Q: Which surface of the target, a sugar diacid recognition domain-containing protein from Lachnospiraceae, does this minibinder cover?

The target sequence is: MITYISHTLAQQIVNTIKDVCSYDINFINPSGTIIASTNSARIGTFHEIGRKAAATGVTIEVAESENFTGTRQGINMPLYHEDNLLAVIGITGSPEKVRKYAFLAQRITSLLIREQELASIVSIRQIRSILSSVPCSTAIHRTRNTF

The starting binder is: DDDEDDDRIYVYDEETGEEREISESELREYAKNGYVARIVANLERDDYGRRVYYIILTPKKKQ

Modelled complex:
């Protein structure tokens, strides 16, 4: 079960979406922080409307951005994975121009998250297989390695 | 140090000019039914410094 999205995966997502639509893309965590962006200067900054979209679960379009902290015009779409809010995807640009890419951006994001989830499951199974071939007398104490 | 729980959200009717306050929980129900919120250009704070959002709710269009 994925409970957060790594910076690396988030950056892959925004880069992939921009390759398709040519607009700048922000990956915003539920606290409103941009954790990945196709404009690297935005990373680490607060995105006010991104946080509101996360809190309400509704897609929010912003046509005028001067009154909002860290938010430019665009569309901010909550991302759900297995009924859990993971992030908000922001597409920067006039809502009229970028709205047609909203569905595609959501589909690309979901696909990439699913692919990463499956890759992690395979890796865990491979590690367990290796550990099962080790004799019990060499087992490492688990309590020291829990993260 | 963040007071986001005190935000006020109003839904605006473009035809009549009327507005009504909407709760975040009610807005989540609209989201479940496929509505999108568009923010009207004005951002205001009330007399208590709470952020006030004016939105228009529209259903998503079919493909």
């Amino acid at each position: 079960m994925i409970t957060y999205i790594s910076h690396t995966l988030a950056q892959q997502i925004v880069n992939t979406i921009k390759d398709v639509c040519s607009y700048d893309i922000n990956f915003i965590n539920p606290s409103g922080t941009i954790i990945a962006s196709t404009n690297s200067a935005r990373i680490g900054t607060f995105h006010e409307i991104g946080r509101k979209a996360a809190a309400t679960g509704v897609t929010i379009e912003v046509a005028e951005s001067e009154n909002f902290t860290g938010t430019r015009q665009g569309i901010n779409m909550p991302l759900y994975h297995e009924d859990n809010l993971l992030a908000v995807i922001g597409i920067t640009g006039s809502p009229e121009k970028v709205r047609k890419y909203a569905f595609l951006a959501q589909r690309i994001t979901s696909l990439l998250i699913r692919e990463q989830e499956l890759a992690s499951i395979v890796s865990i199974r491979q590690i367990r297989s290796i550990l099962s071939s080790v004799p019990c007398s060499t087992a490492i104490h688990r309590t020291r390695n829990t993260f | 140090d963040d007071d986001e729980d005190d935000d006020r959200i109003y839904v605006y009717d473009e035809e009549t000019g009327e507005e009504r306050e909407i709760s975040e929980s009610e807005l989540r129900e609209y989201a479940k039914n496929g509505y999108v919120a568009r923010i009207v250009a004005n951002l205001e704070r009330d007399d208590y410094g709470r952020r006030v959002y004016y939105i228009i709710l529209t259903p998503k269009k079919k493909q």

A: It covers a target helix bearing E48, K52 and T56, the following loop with V58 and T59, a strand from I60 to V62, and a loop carrying F68. The binder's first helix lies against T56 and V58, and its third strand pairs with the target's strand. The structures and every verdict on binding come from computation, with nothing measured.

Q: Binder E24, in the first helix, forms a salt bridge with target K52 and rests on T56. Will the target be bound less tightly after E24N, in the prediction?

A: No, it is predicted to be bound far more tightly, and this variant becomes the incumbent, the best design so far. N24 still touches T56 but loses the salt bridge. Binder D7 now packs on target K52 and binder A37 on target I60, while binder R28 turns from the target's A55 and T56 toward Y80. These shifts don't clearly explain so large a gain.

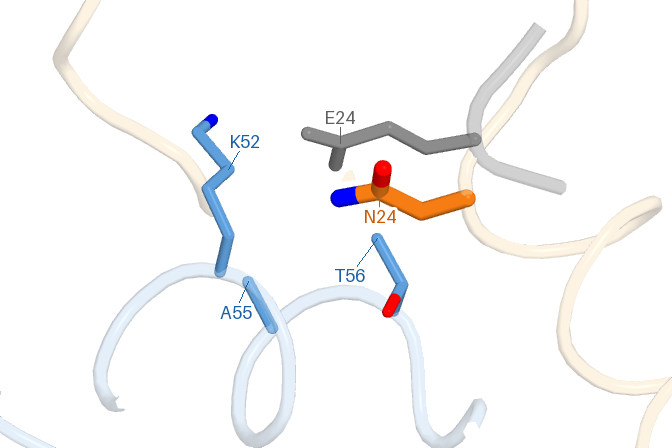
E24N beside target K52, A55 and T56, with the old side chain gray, the new one orange and target residues blue. The close-ups each come from a single predicted structure, whose polar contacts are dashed; the text follows the consensus of the predictions, so the two can differ.

Q: Binder R28 hydrogen-bonds to target Y80, and A37, in the pairing strand, packs on target V58 and I60. Does R28W/A37V strengthen the predicted hold?

A: No, predicted binding gets far weaker, and the binder has no reliable placement. Branched valine may crowd the strand pairing, or tryptophan may be too bulky, but the two can't be separated.

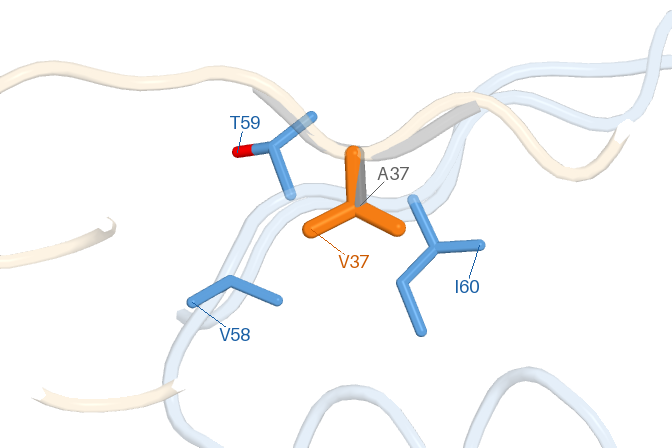
A37V with target V58, T59 and I60.

Q: Binder R38, in that strand, grazes target E61, and loop residue N42 lies on target F68. Does R38Y/N42L give better predicted affinity than the incumbent has?

A: No, far poorer, with no dependable model of the complex. Both mutations replace polar side chains with more hydrophobic ones, though which does the harm is unclear.

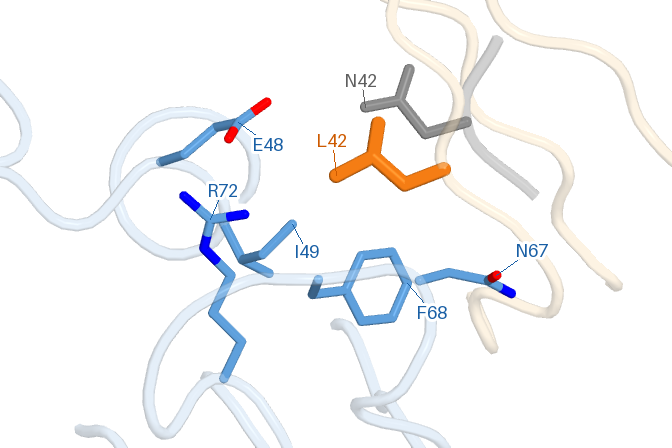
N42L with target E48, I49, N67, F68 and R72.

Q: Binder V36 packs on target T59 and E61. Y53, in the fourth strand, hydrogen-bonds to target E48 and lies against E48, K52 and F68. Does V36L/Y53S loosen predicted binding?

A: Yes, greatly, and no convincing arrangement emerges. Serine is too short to replace a ring bridging the target's helix and loop, which is a plausible cause, although V36L may contribute.

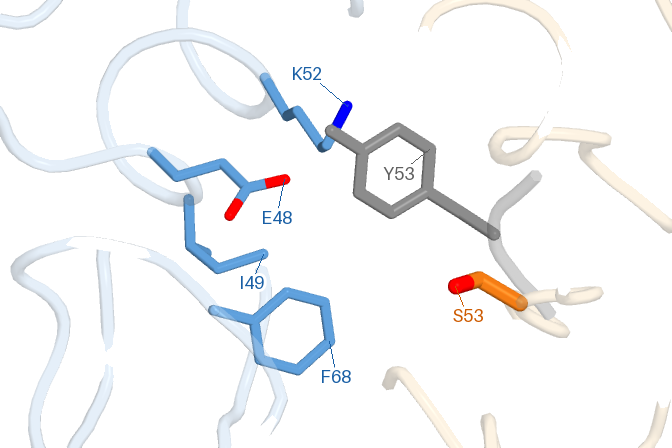
Y53S with target E48, I49, K52 and F68.

Q: Binder loop residue D5 has no lasting target contact, while A37 sits on target V58 and I60. Does D5E/A37V firm up the modelled grip?

A: No, it gets far weaker, again without a trustworthy pose. D5E is a mild change, and A37V recurs in a collapse, so suspicion falls on valine. Position 37 probably has little room where its backbone bonds to target T59 and E61.

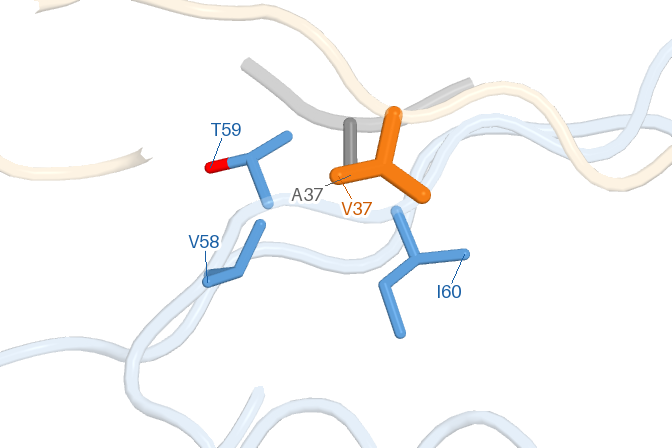
A37V against target V58, T59 and I60.

Q: In the binder's first helix, R28 touches target Y80 and A31 touches target V58. Does R28L/A31F improve predicted affinity?

A: No, predicted affinity is far poorer, and the binder's position becomes uncertain. Phenylalanine may wedge the helix away from V58, but leucine also removes a hydrogen bond, so the blame stays shared.

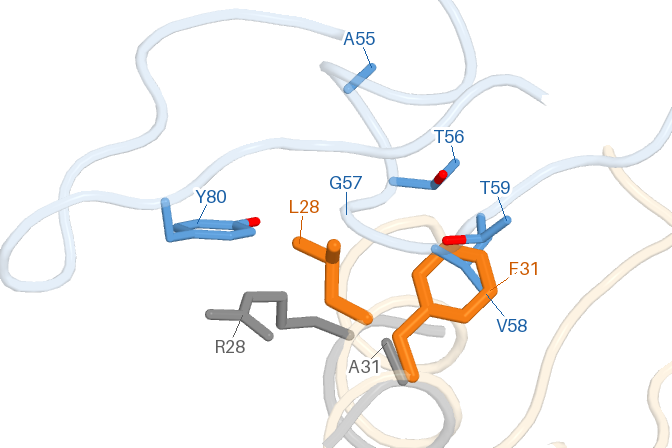
R28L/A31F laid onto the earlier design's pose, with the target's A55 to T59 and Y80.

Q: Binder R28 bonds to target Y80. Strand residue I39 packs on target I60, V62 and F68, with a backbone bond to E61. Is the target expected to be held less tightly after R28Q/I39L?

A: Yes, less tightly. Q28 bonds to the backbone of target A55 and touches T56. L39 keeps its backbone bond but trades target I60 for I49, and binder N24 and A37 lose their packing on target T56 and I60. Isoleucine's shape may suit this hydrophobic patch better, though leucine isn't tested alone.

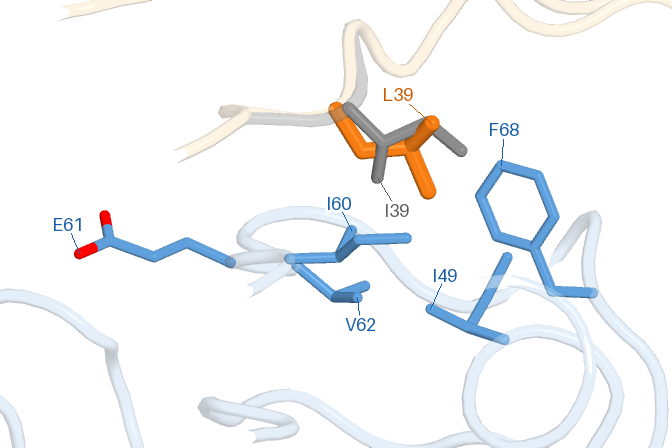
I39L with target I49, I60, E61, V62 and F68.

Q: Binder I9, in the first strand, just brushes target T56. Does I9H strengthen predicted binding?

A: No, it gets far weaker. H9 gains a hydrogen bond to target K52, and binder R28 one to target A55, but binder N24 leaves target T56 and binder I39 leaves target V62. The ring may disturb the wider fit by more than its new bond repays.

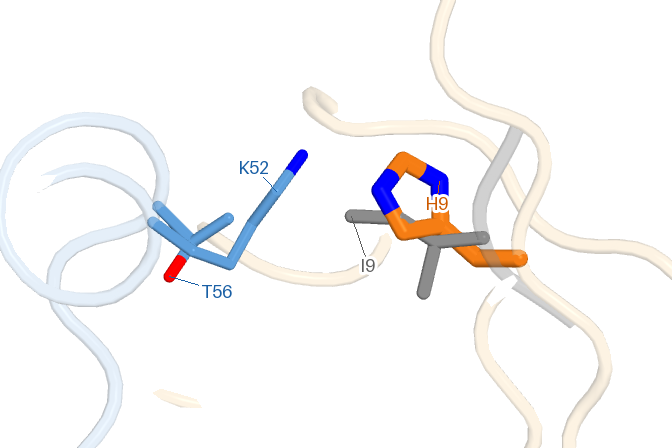
I9H with target K52 and T56.

Q: Binder V40, in the loop after the pairing strand, makes no regular target contact. Does V40L give better computed affinity?

A: Yes, better, and it joins E24N in the incumbent. L40 only skims target F68, but binder N42 gains a backbone hydrogen bond to target N67, and binder D5 a salt bridge with target K52. The benefit may be indirect, through how the loop settles.

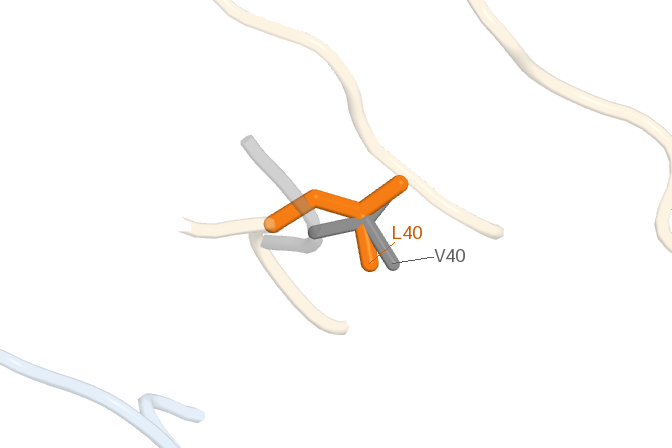
V40L, with no target residue close enough to be drawn.

Q: Binder I9 now grazes target K52 and T56, and loop residue A41 grazes target E64, E66, N67 and F68. Does I9T/A41P weaken the predicted hold?

A: No, it tightens it, and both mutations are carried forward. T9 hydrogen-bonds to and packs on target K52. P41 rests on target E64 and makes a backbone bond to N67, while the new links from binder D5 and N42 disappear. Threonine may supply a bond without histidine's bulk, and proline may stiffen the loop, but neither earns sole credit.

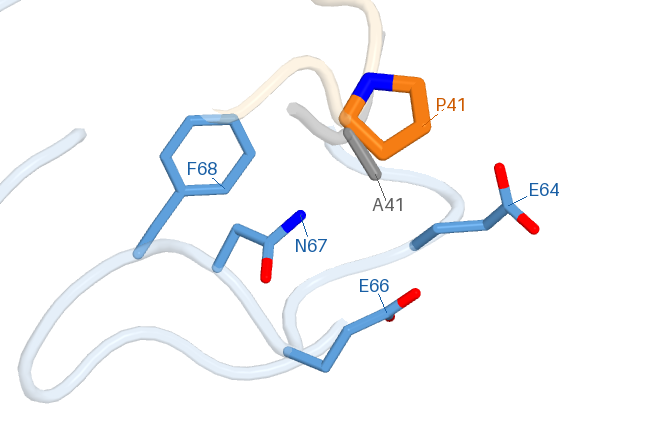
A41P with target E64, E66, N67 and F68.

Q: Binder loop residue L43 lies against target N67. Does L43K strengthen modelled binding?

A: No, it stays roughly where it was, so leucine remains. K43 touches N67 too, and the backbone bond to that residue passes from binder P41 to N42. Lysine's hydrocarbon stem can probably stand in for leucine here.

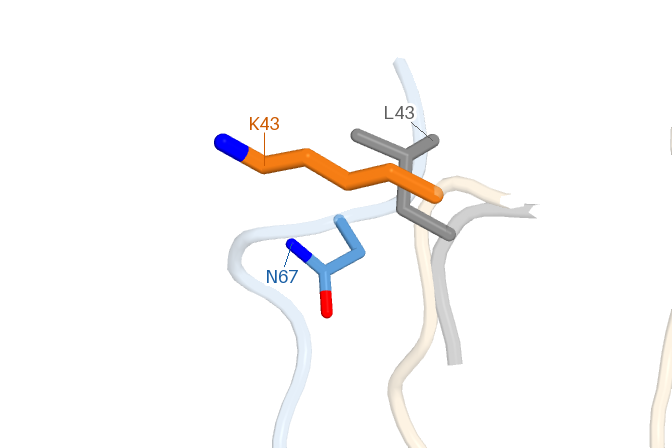
L43K beside target N67.

Q: Binder D5, near the chain's start, is again without a steady partner. Does D5P offer better predicted affinity?

A: No, about equal, and the incumbent stands. P5 stays clear of the target too. Tolerance of so different a residue supports the suspicion that A37V caused the D5E/A37V collapse.

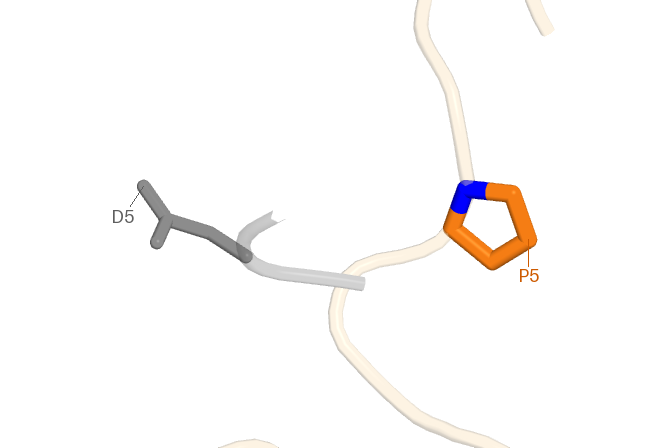
D5P, with the old binder laid onto the new pose and no target residue near enough to draw.

Q: Binder L27, in the first helix, packs on target T56, and the binder's K61, in its tail, has no steady contact. Will predicted binding be looser after L27I/K61S?

A: No, tighter, and the pair enters the incumbent. I27 reaches both target T56 and V58, and binder N24 gains a hydrogen bond to target K52. Binder S61 stays off the target, so improved helix packing is the likelier explanation, though it isn't isolated.

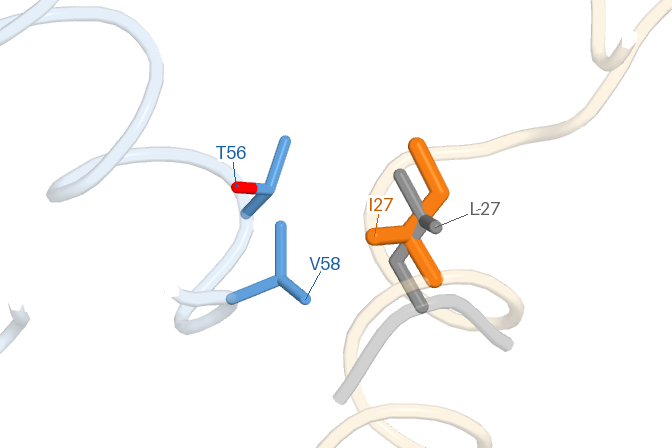
L27I with target T56 and V58.

Q: In the binder's pairing strand, Y35 lightly touches target V58 and R38 lightly touches target E61. Does Y35L/R38A strengthen the predicted hold?

A: No, it gets far weaker. Neither new residue keeps contact, and the binder shifts. Its I27 and A31 leave target V58 and its T9 stops packing on target K52, while its N24 and R28 settle on target A55. The original side chains may help position the binder despite touching so little.

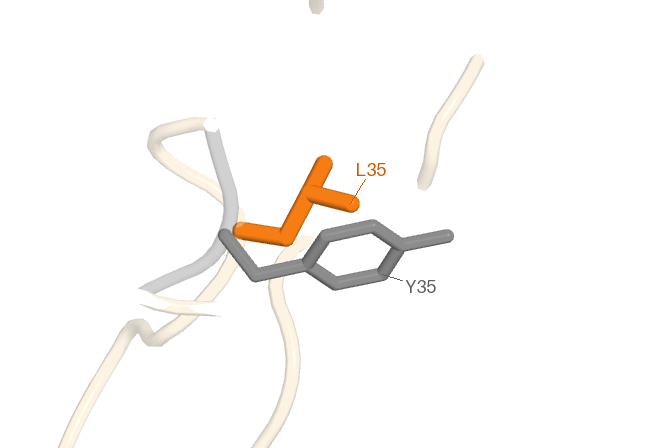
Y35L, with the old binder laid onto the new pose and no target residue within drawing range.

Q: Binder T9 bonds to and packs on target K52, while P41 rests on target E64 and bonds to N67. Does T9E/P41Y improve computed affinity?

A: No, it is far poorer. E9 forms a salt bridge with target K52, but binder N24 loses its bond there. Y41 keeps target E64 without the N67 bond, and binder R51 and Y53 lose packing on target F68 and E48, respectively. Either larger side chain may unsettle the fit.

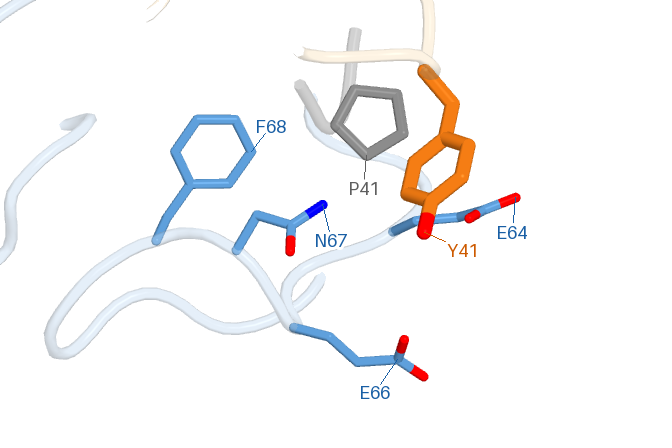
P41Y with target E64, E66, N67 and F68.

Q: Binder R28 now bonds to the backbone of target A55, and P41 still meets target E64 and N67. Is the target modelled as less tightly bound after R28Q/P41A?

A: No, about equally tightly, so the incumbent is unchanged. Q28 bonds to target Y80, A41 only brushes the target's loop, and binder N42 takes over the N67 bond. Unless the effects cancel, this points toward I39L in the earlier R28Q/I39L loss, and toward I9T in the I9T/A41P gain.

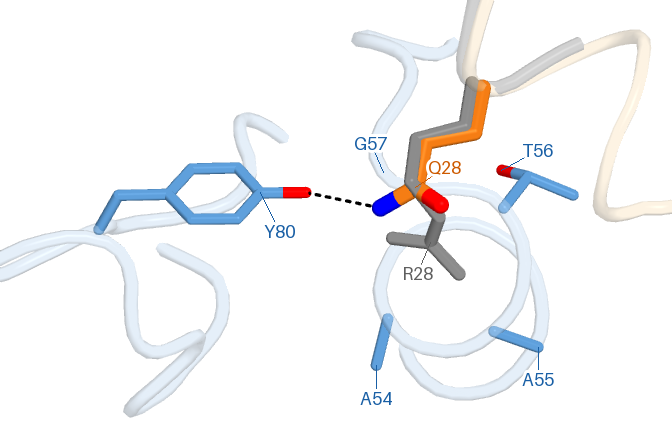
R28Q with the target's A54 to G57 and Y80.

Q: Binder loop residues E15 and D47 have no consistent target contacts. Does E15K/D47E strengthen predicted binding?

A: No, it stays about the same, and neither is kept. Both new residues remain off the interface, which probably explains why even a charge reversal matters little.

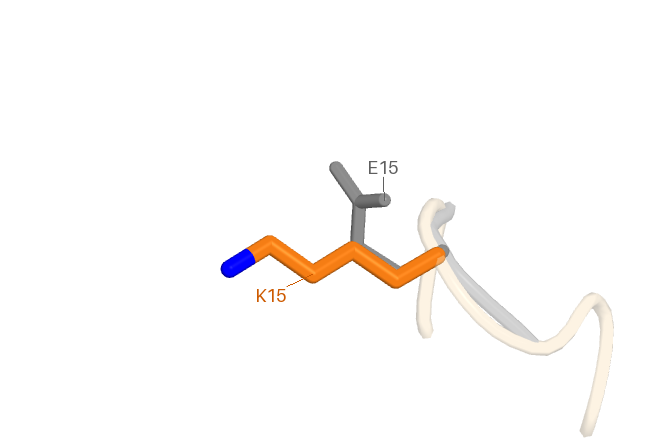
E15K, with no target residue nearby to draw.

Q: Binder loop residue R51 forms a salt bridge with target E48, bonds to the backbone of N67 and packs on F68. Does R51E give better predicted affinity than the incumbent?

A: No, about equal, and arginine stays. E51 loses those interactions and puts a negative charge near target E48. Binder L43 moves onto target F68, with binder D7 and N24 adding packing on target K52 and A55. That may compensate, but the contacts don't fully explain the tolerance.

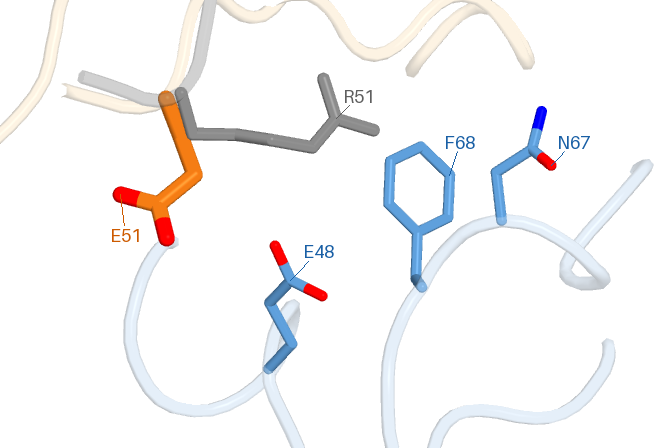
R51E with target E48, N67 and F68.

Q: Which design comes out best overall?

A: The one carrying I9T/E24N/L27I/V40L/A41P/K61S. It is predicted to bind far better than the start, with a confidently modelled interface.

Its sequence is: DDDEDDDRTYVYDEETGEEREISNSEIREYAKNGYVARILPNLERDDYGRRVYYIILTPKSKQ

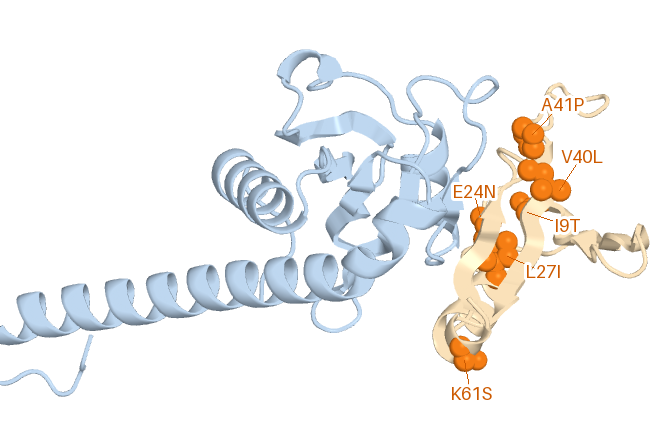
The final complex, with the target pale blue, the binder pale orange and side chains that differ from the start as orange spheres.

Q: What does this target want from a binder?

A: The predictions favor a strand paired with target T59 and E61, with small alanine at binder position 37 and isoleucine at 39 covering target I60, V62 and F68. On the binder's helix, they favor I27 and compact A31 against the target's T56 and V58 patch. Position 28 appears to accept a polar hydrogen-bond donor, arginine or glutamine.

Around target K52, they favor the small, neutral, polar binder residues T9 and N24, alongside the salt bridge from binder D7. Binder Y53 spans target E48, K52 and F68, and is best kept aromatic. In the binder's loop, leucine is preferred at 40, and proline or alanine serves at 41.

They argue against histidine at binder position 9, glutamate at 24 and probably valine at 37. Paired mutations also counsel caution about bulk at 31 or 41, glutamate at 9, and replacing Y35 or R38. An added salt bridge is no guarantee of better predicted binding here, where close fit seems to matter more.